The target was an SH3 domain-containing protein from Gammaproteobacteria bacterium SG8_31, with the sequence: MEKRVIVERPHRSNYPEPVRFRRGDAVRLGDSDPDFPGWIRATDHEGRTGWAPKALLHLHGTQEAVAAADYDGTELNVSPGEQLTVRRELAGWYWACNEQGDFGWVPVDATRPVRE

The starting design was a 71-residue minibinder: SEKRRIAEELLREAEEIKREFVKEMTTSEGYDVLQLISDLREKLERGEEITDEEFENYKRRAEEIKEKWLR

Folding the sequences together gives this model.
């Protein structure tokens, strides 16, 4: 059974070029933040920078990592009332698909479960 | 470099809001603040010109954060 949620608050991406990497890619590390311990600033080999989940990286010291899995930092633009199909949940975000077939991250706290 | 001076002020304000309120923020609220801080720090460290589009983006995000956490 697939998980579905309904959007309660709008969410819009601020990033036309989100960070993306594939397993095995070299990733340059930036800042970490103790209030957000599961995340780290990452720069892919095309120069795109964003916050990425540490769980998807093999960290080699404080400045370098190798991607342990594919990651796409694209955020999905959503409006209240939209239904989304959840594919993954990570660190307070859903990787989800809208009814048009677009994928992206949406904050869990902007959604509620669909009643069924 | 009026944009640079304003961006430096926006950074200080965002950092202060995070410092004061981060434990009260939801995950998405915290990420909005953290991402703005990171973007501003990195832009200012590079010393590159801030485009009009970037500047409007930073101001909008900062205003939304200030409206939510400051009165």
């Amino acid at each position: 059974m697939e998980k579905r949620v309904i959007v309660e608050r709008p969410h819009r991406s601020n990033y036309p070029e989100p960070v993306r990497f594939r397993r095995g890619d070299a990733v340059r590390l930036g800042d970490s933040d103790p209030d957000f311990p599961g995340w780290i600033r990452a720069t892919d080999h095309e120069g795109r920078t964003g916050w990425a989940p540490k769980a998807l990286l093999h960290l080699h010291g404080t400045q370098e990592a190798v991607a342990a899995a594919d990651y796409d930092g694209t955020e999905l633009n959503v409006s209240p009332g939209e239904q989304l199909t959840v594919r993954r949940e990570l660190a307070g975000w859903y990787w989800a698909c809208n009814e048009q077939g677009d994928f992206g991250w949406v904050p869990v706290d902007a959604t509620r479960p669909v009643r069924e | 470099s009026e944009k640079r001076r304003i961006a430096e002020e926006l950074l200080r304000e965002a950092e202060e809001i995070k410092r004061e309120f981060v434990k009260e923020m939801t995950t998405s609220e915290g990420y909005d603040v953290l991402q703005l801080i990171s973007d501003l720090r990195e832009k200012l460290e590079r010393g590159e010109e801030i485009t009009d589009e970037e500047f409007e983006n930073y101001k909008r995000r900062a205003e939304e954060i200030k409206e939510k956490w400051l009165r």

The site combined the target's aromatic Y15, F36, W51 and W93 with its acidic D33, D35 and D109 and its basic R9 and R41. The binder's second helix lay across this surface, with further contacts from the first and third helices. All structures and effects came from computation, and none was measured by experiment.

The first variant, Q35L, replaced a second-helix glutamine that packed against target Y15. With this edit, predicted binding came out far weaker than for the starting design. No reliable pose emerged, so the cause was uncertain, but leucine may have suited the partly polar surroundings poorly.

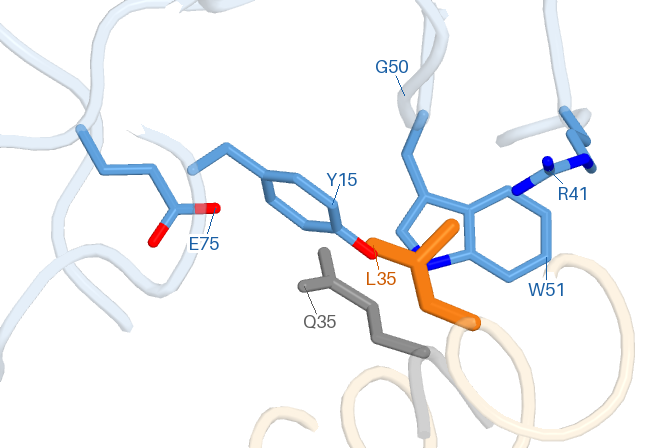
Q35L near target Y15, R41 and W51, with the old side chain gray, the new one orange and target residues blue. Here and below, any dashes link polar atoms that lie close in one sampled model; the discussion ignores those that don't recur across predictions.

Q35W put an aromatic ring in place of the same glutamine beside target Y15. The modelled complex bound less tightly than the starting design. The tryptophan packed on target Y15 and W51, but binder S38 lost its hydrogen bond to W51, suggesting that the added bulk disturbed neighboring contacts.

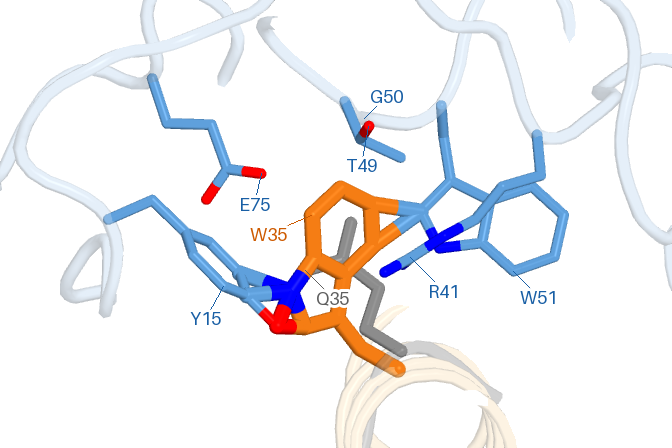
Q35W among target Y15, R41, W51 and E75.

S28W changed a serine early in the second helix that hydrogen-bonded to target R9 and D109 and rested on P107. This variant's predicted binding fell far short of the starting design's. It could not be placed with confidence, probably because a large ring neither fitted the space nor replaced the hydroxyl.

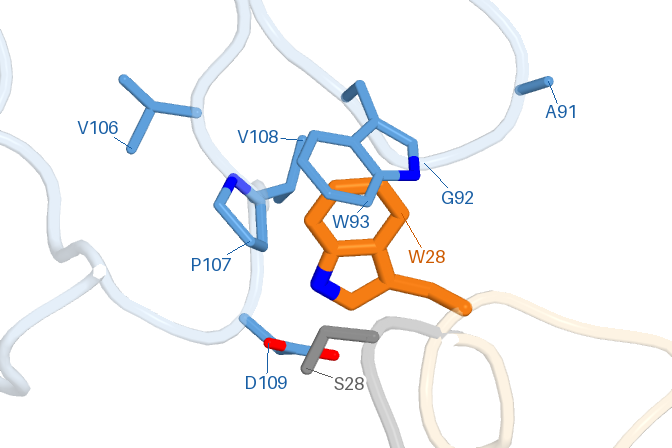
S28W laid onto the earlier pose, near target W93, P107 and D109.

G30A added a methyl group to a second-helix position that only grazed target F36. The edit was predicted to stabilize binding, and the variant became the working design. The alanine merely brushed target D35, but binder Y31 gained contacts with target F36 and E75, while binder L34 and S38 lost theirs with target W51. Alanine may have steadied the helix and slightly reseated it.

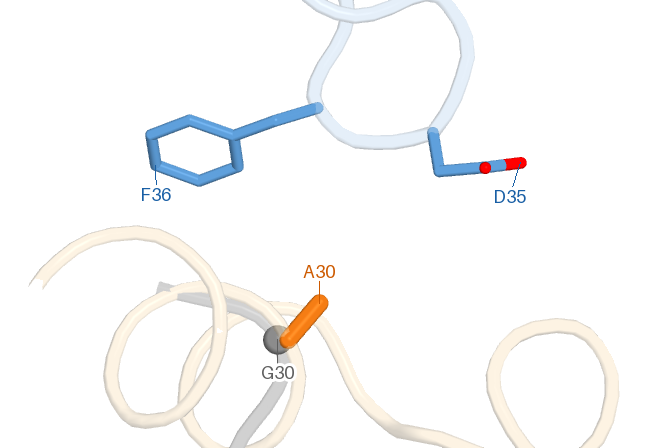
G30A beside target D35 and F36.

Y31L and E64D came together. Binder Y31 packed among target F36, W51 and W93 and hydrogen-bonded to E75, whereas E64, in the third helix, had no lasting contact. Under these edits, the computed interface became weaker. The leucine touched target W39 and W93 but no longer reached E75, and D64 stayed out of contact. Loss of the tyrosine was the likelier cause, though it was not isolated.

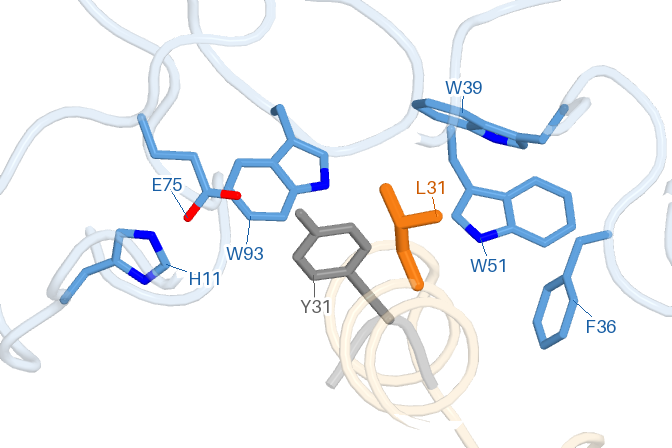
Y31L among target F36, W39, W51, E75 and W93.

S38T added a branch to a second-helix serine lying against target R41. For this variant, predicted affinity declined. The threonine still packed on R41 and binder L34 regained target W51, so the contacts did not explain the result. Threonine's modest helix propensity may have contributed.

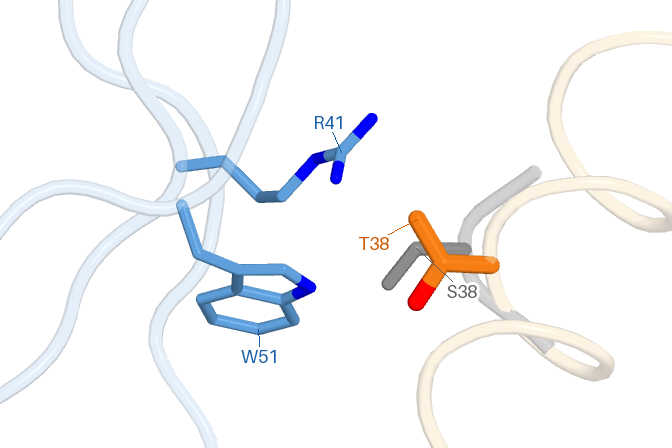
S38T beside target R41 and W51.

T26H and T27I altered the junction leading into the second helix. Binder T26 hydrogen-bonded to target D109, and T27 lightly touched target F36, W93 and D109. With both edits, predicted binding came out far weaker than for the working design. The model found no dependable pose. Loss of the T26 hydroxyl was a plausible cause, but the edits could not be separated.

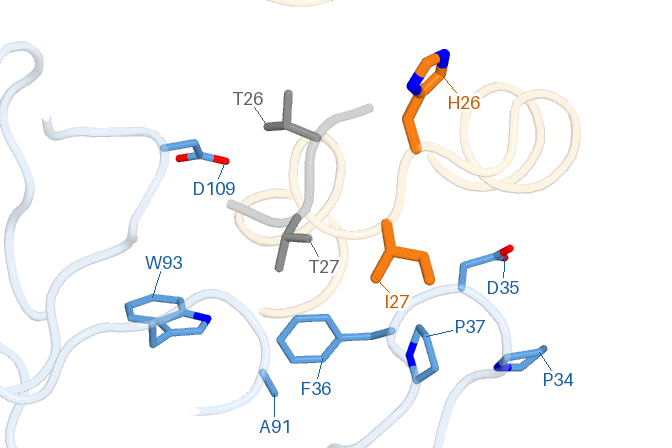
T26H and T27I laid onto the earlier pose, near target F36, W93 and D109.

T27P replaced the same lightly engaged threonine, together with N57S at a third-helix position that skimmed target N14. The modelled complex bound much less tightly than the working design. The proline kept only faint contacts and the serine made no steady ones. Binder K18 lost its salt bridge to target D35, and binder Q35 its hydrogen bond to target N14. Proline may have shifted the helix, although either edit could have been responsible.

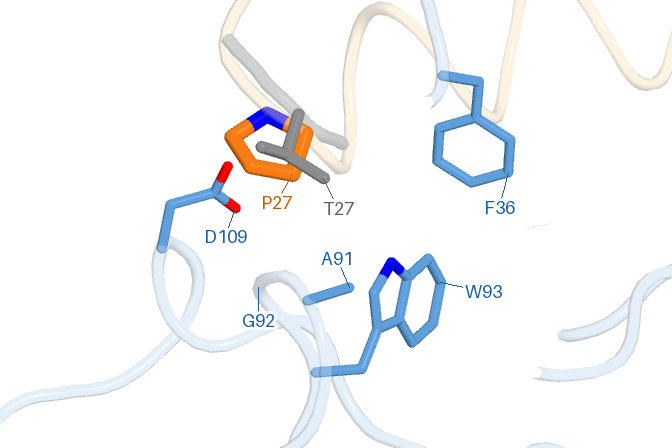
T27P near target F36, W93 and D109.

T26R exchanged the loop threonine bonded to target D109 for a positive side chain. The variant underperformed the working design in predicted binding. Despite its complementary charge, the arginine scarcely reached D109, and binder Y31 lost target E75, which bonded to binder Q35 instead. A short hydroxyl side chain apparently suited this position better.

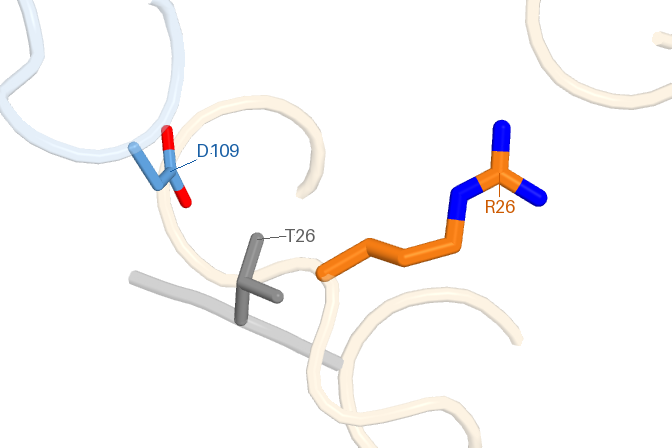
T26R beside target D109.

K18V and E42P changed the binder's first-helix lysine, which formed salt bridges with target D33 and D35, and its second-helix glutamate, which paired with target R41. Together they were predicted to destabilize binding severely. No convincing pose remained. Both edits removed complementary charges, and proline could also have distorted the helix, so neither could be blamed alone.

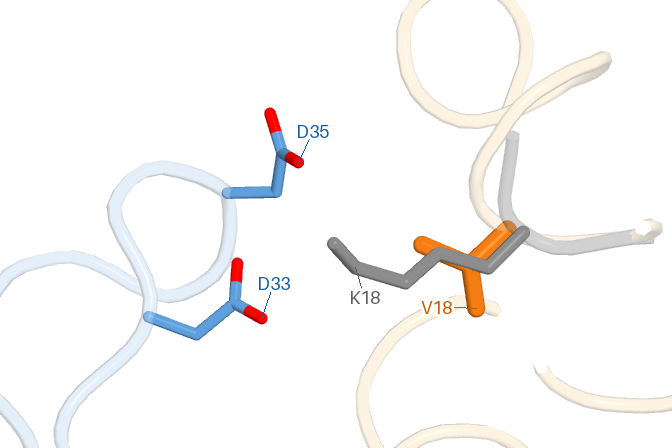
K18V laid onto the earlier pose, near target D33 and D35.

S38G and E42K changed two binder residues facing target R41, the serine packing on it and the glutamate forming a salt bridge. Under this pair, the computed interface became much weaker. The glycine's backbone hydrogen-bonded to R41, while the lysine bonded to target T43 and T49. These contacts seemingly failed to offset the lost salt bridge, a more flexible helix, or both.

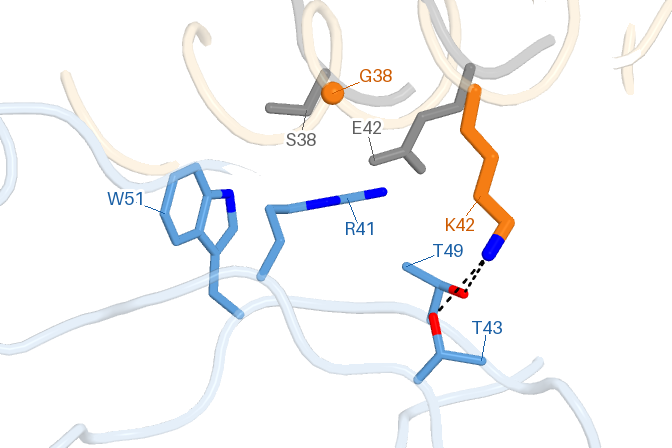
S38G and E42K near target R41, T43, T49 and W51.

T27M lengthened the binder residue that had only brushed target F36, W93 and D109. For this variant, predicted affinity improved, and the edit joined G30A in the working design. The methionine packed against target F36, G92, W93 and P107, and its backbone hydrogen-bonded to D109. Its flexible, nonpolar side chain likely filled a patch that threonine had left largely uncovered.

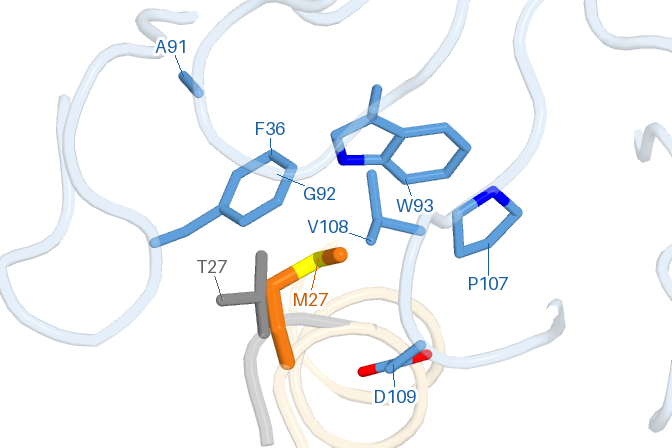
T27M among target F36, G92, W93, P107 and D109.

Q35D introduced a negative charge at the binder glutamine, which now hydrogen-bonded to target N14 and packed on Y15. With Q35D, predicted binding came out stronger, and the edit was kept. The aspartate hydrogen-bonded to target Y15 and W51 and formed a salt bridge with R41, while binder N57 gained a bond to target N14. This polar network offered a likely reason why leucine and tryptophan had fared poorly here.

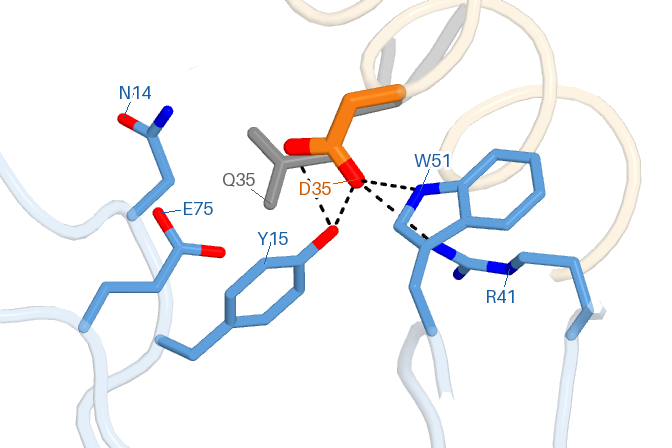
Q35D among target N14, Y15, R41 and W51.

R61Q shortened and neutralized a third-helix arginine that lay against target N14. The modelled complex bound far less tightly than the working design. Its pose was unreliable, and the arginine's modest contact did not account for so large an effect.

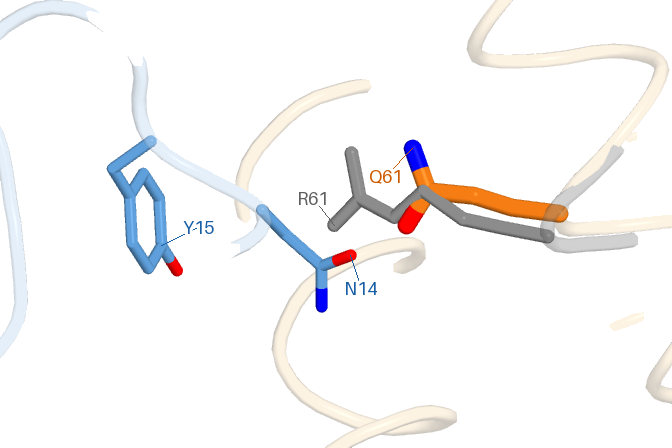
R61Q near target N14 and Y15.

S28D placed a carboxylate at the binder serine that linked target R9 and D109. The variant's predicted binding lagged far behind the working design's. The aspartate stayed on target P107 and bonded to H11, but the bonds to R9 and D109 disappeared, as did binder M27's packing on P107. Repulsion from D109 was a likely cause, and both replacements of S28 pointed to a need for a small, neutral hydroxyl.

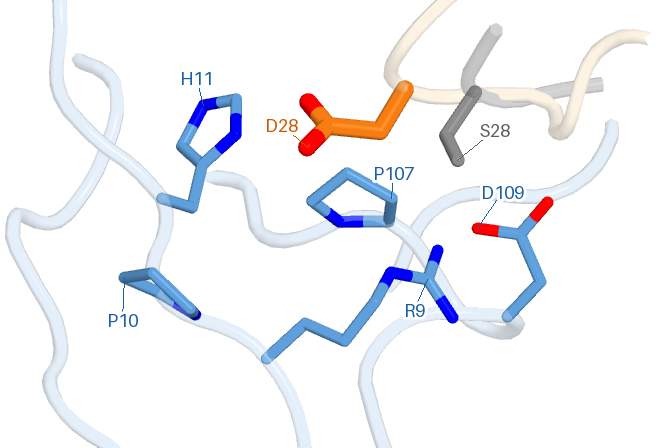
S28D among target R9, H11, P107 and D109.

A30T and S38A changed the binder alanine that brushed target D35 and the serine against target R41. The pair was predicted to stabilize binding, and both edits entered the working design. T30 now packed on target D35, which binder L34 ceased to touch, and A38 kept the contact with R41. Closer packing at position 30 or a steadier helix at 38 could have helped, but neither edit was tested alone.

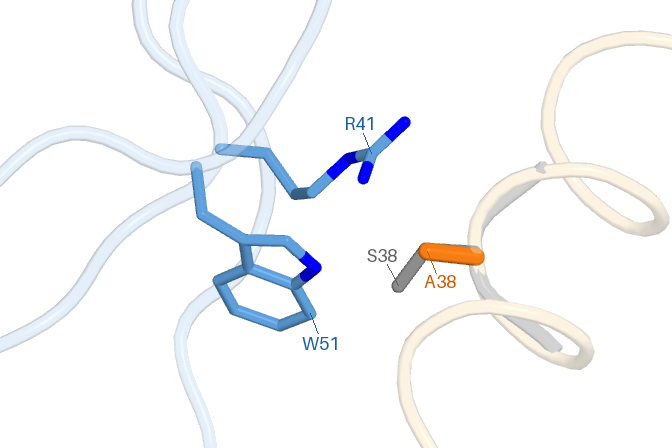
S38A beside target R41 and W51.

E64R reversed the charge of a third-helix residue with no persistent target contact. Under E64R, the computed interface became neither appreciably stronger nor weaker, and the edit was not kept. The arginine also stayed clear of the target, consistent with a position outside the interface.

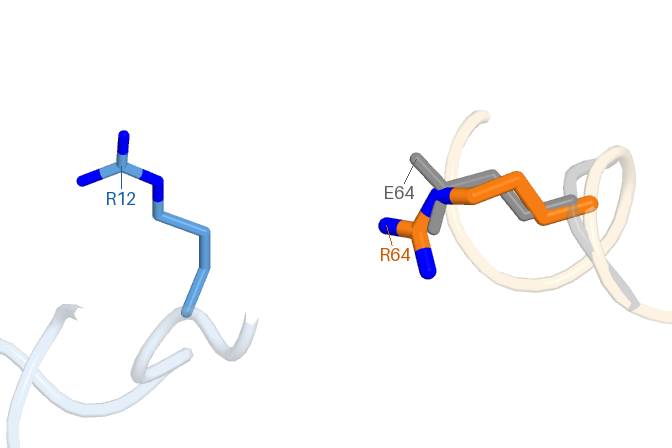
E64R with target R12.

A38F greatly enlarged the binder residue resting on target R41. For this variant, predicted affinity held roughly steady, and the alanine was retained. The ring packed on target D31, D33, R41 and W51. There was evidently room for it, but covering charged groups may have cancelled the benefit of extra packing.

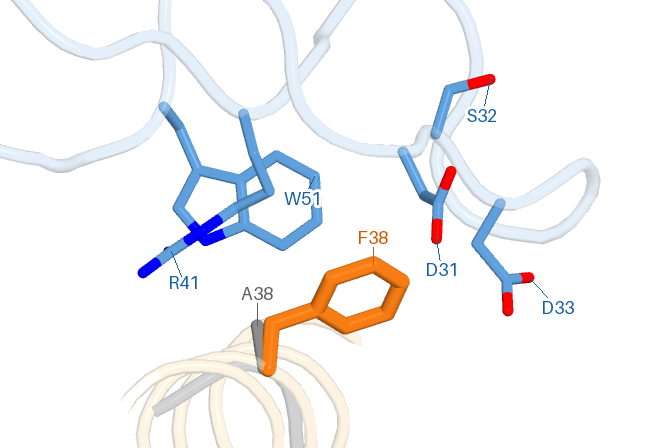
A38F among target D31, D33, R41 and W51.

R60A trimmed a third-helix arginine that made only glancing contact with target N14. With R60A, predicted binding came out about equal to that of the working design, which stayed unchanged. The alanine made no steady contact, suggesting that this arginine had contributed little.

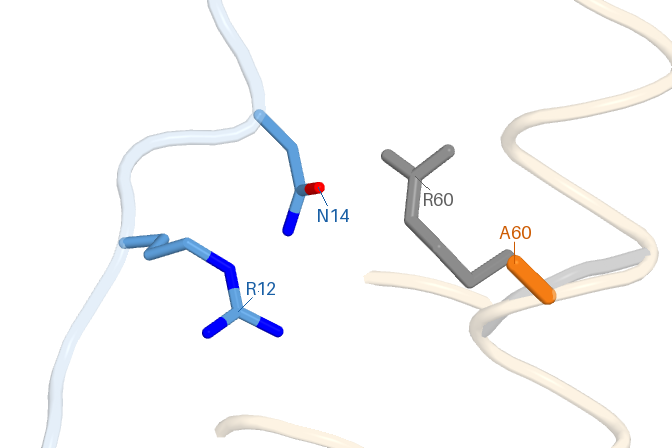
R60A near target R12 and N14.

The best design overall carried T27M, G30T (by way of alanine), Q35D and S38A. Its predicted binding was far stronger than the starting design's, and its interface was modelled with confidence. Its sequence was: SEKRRIAEELLREAEEIKREFVKEMTMSETYDVLDLIADLREKLERGEEITDEEFENYKRRAEEIKEKWLR

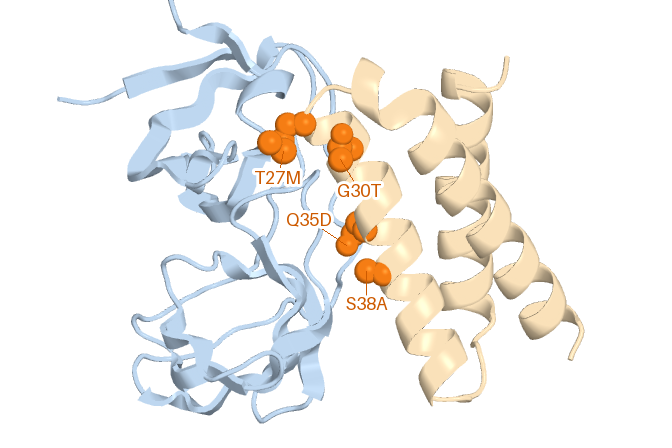
The final complex, with the target pale blue, the binder pale orange and the side chains that differ from the start as orange spheres.

The predictions favored an interface carried mainly by the binder's second helix. At its start, they preferred the small hydroxyls of T26 and S28 facing target D109, with a flexible, nonpolar methionine at 27 against target F36. Binder position 30 did better with alanine than glycine, and threonine served there alongside A38. Binder Y31 and L34 covered the target's aromatic patch, with the tyrosine also reaching target E75. Farther along, the favored binder presented the acidic D35, D39 and E42 to target R41, while its K18 met target D33 and D35 and its R61 lay on target N14.

The predictions argued against arginine at binder position 26, bulk or negative charge at 28, hydrophobic residues at 35, threonine at 38 and glutamine at 61. Variants that introduced proline, or replaced K18, Y31 or E42, also fared poorly, though only paired edits tested these changes. Position 60 tolerated alanine and position 64 a charge reversal, and the extra contacts of phenylalanine at 38 brought no predicted gain.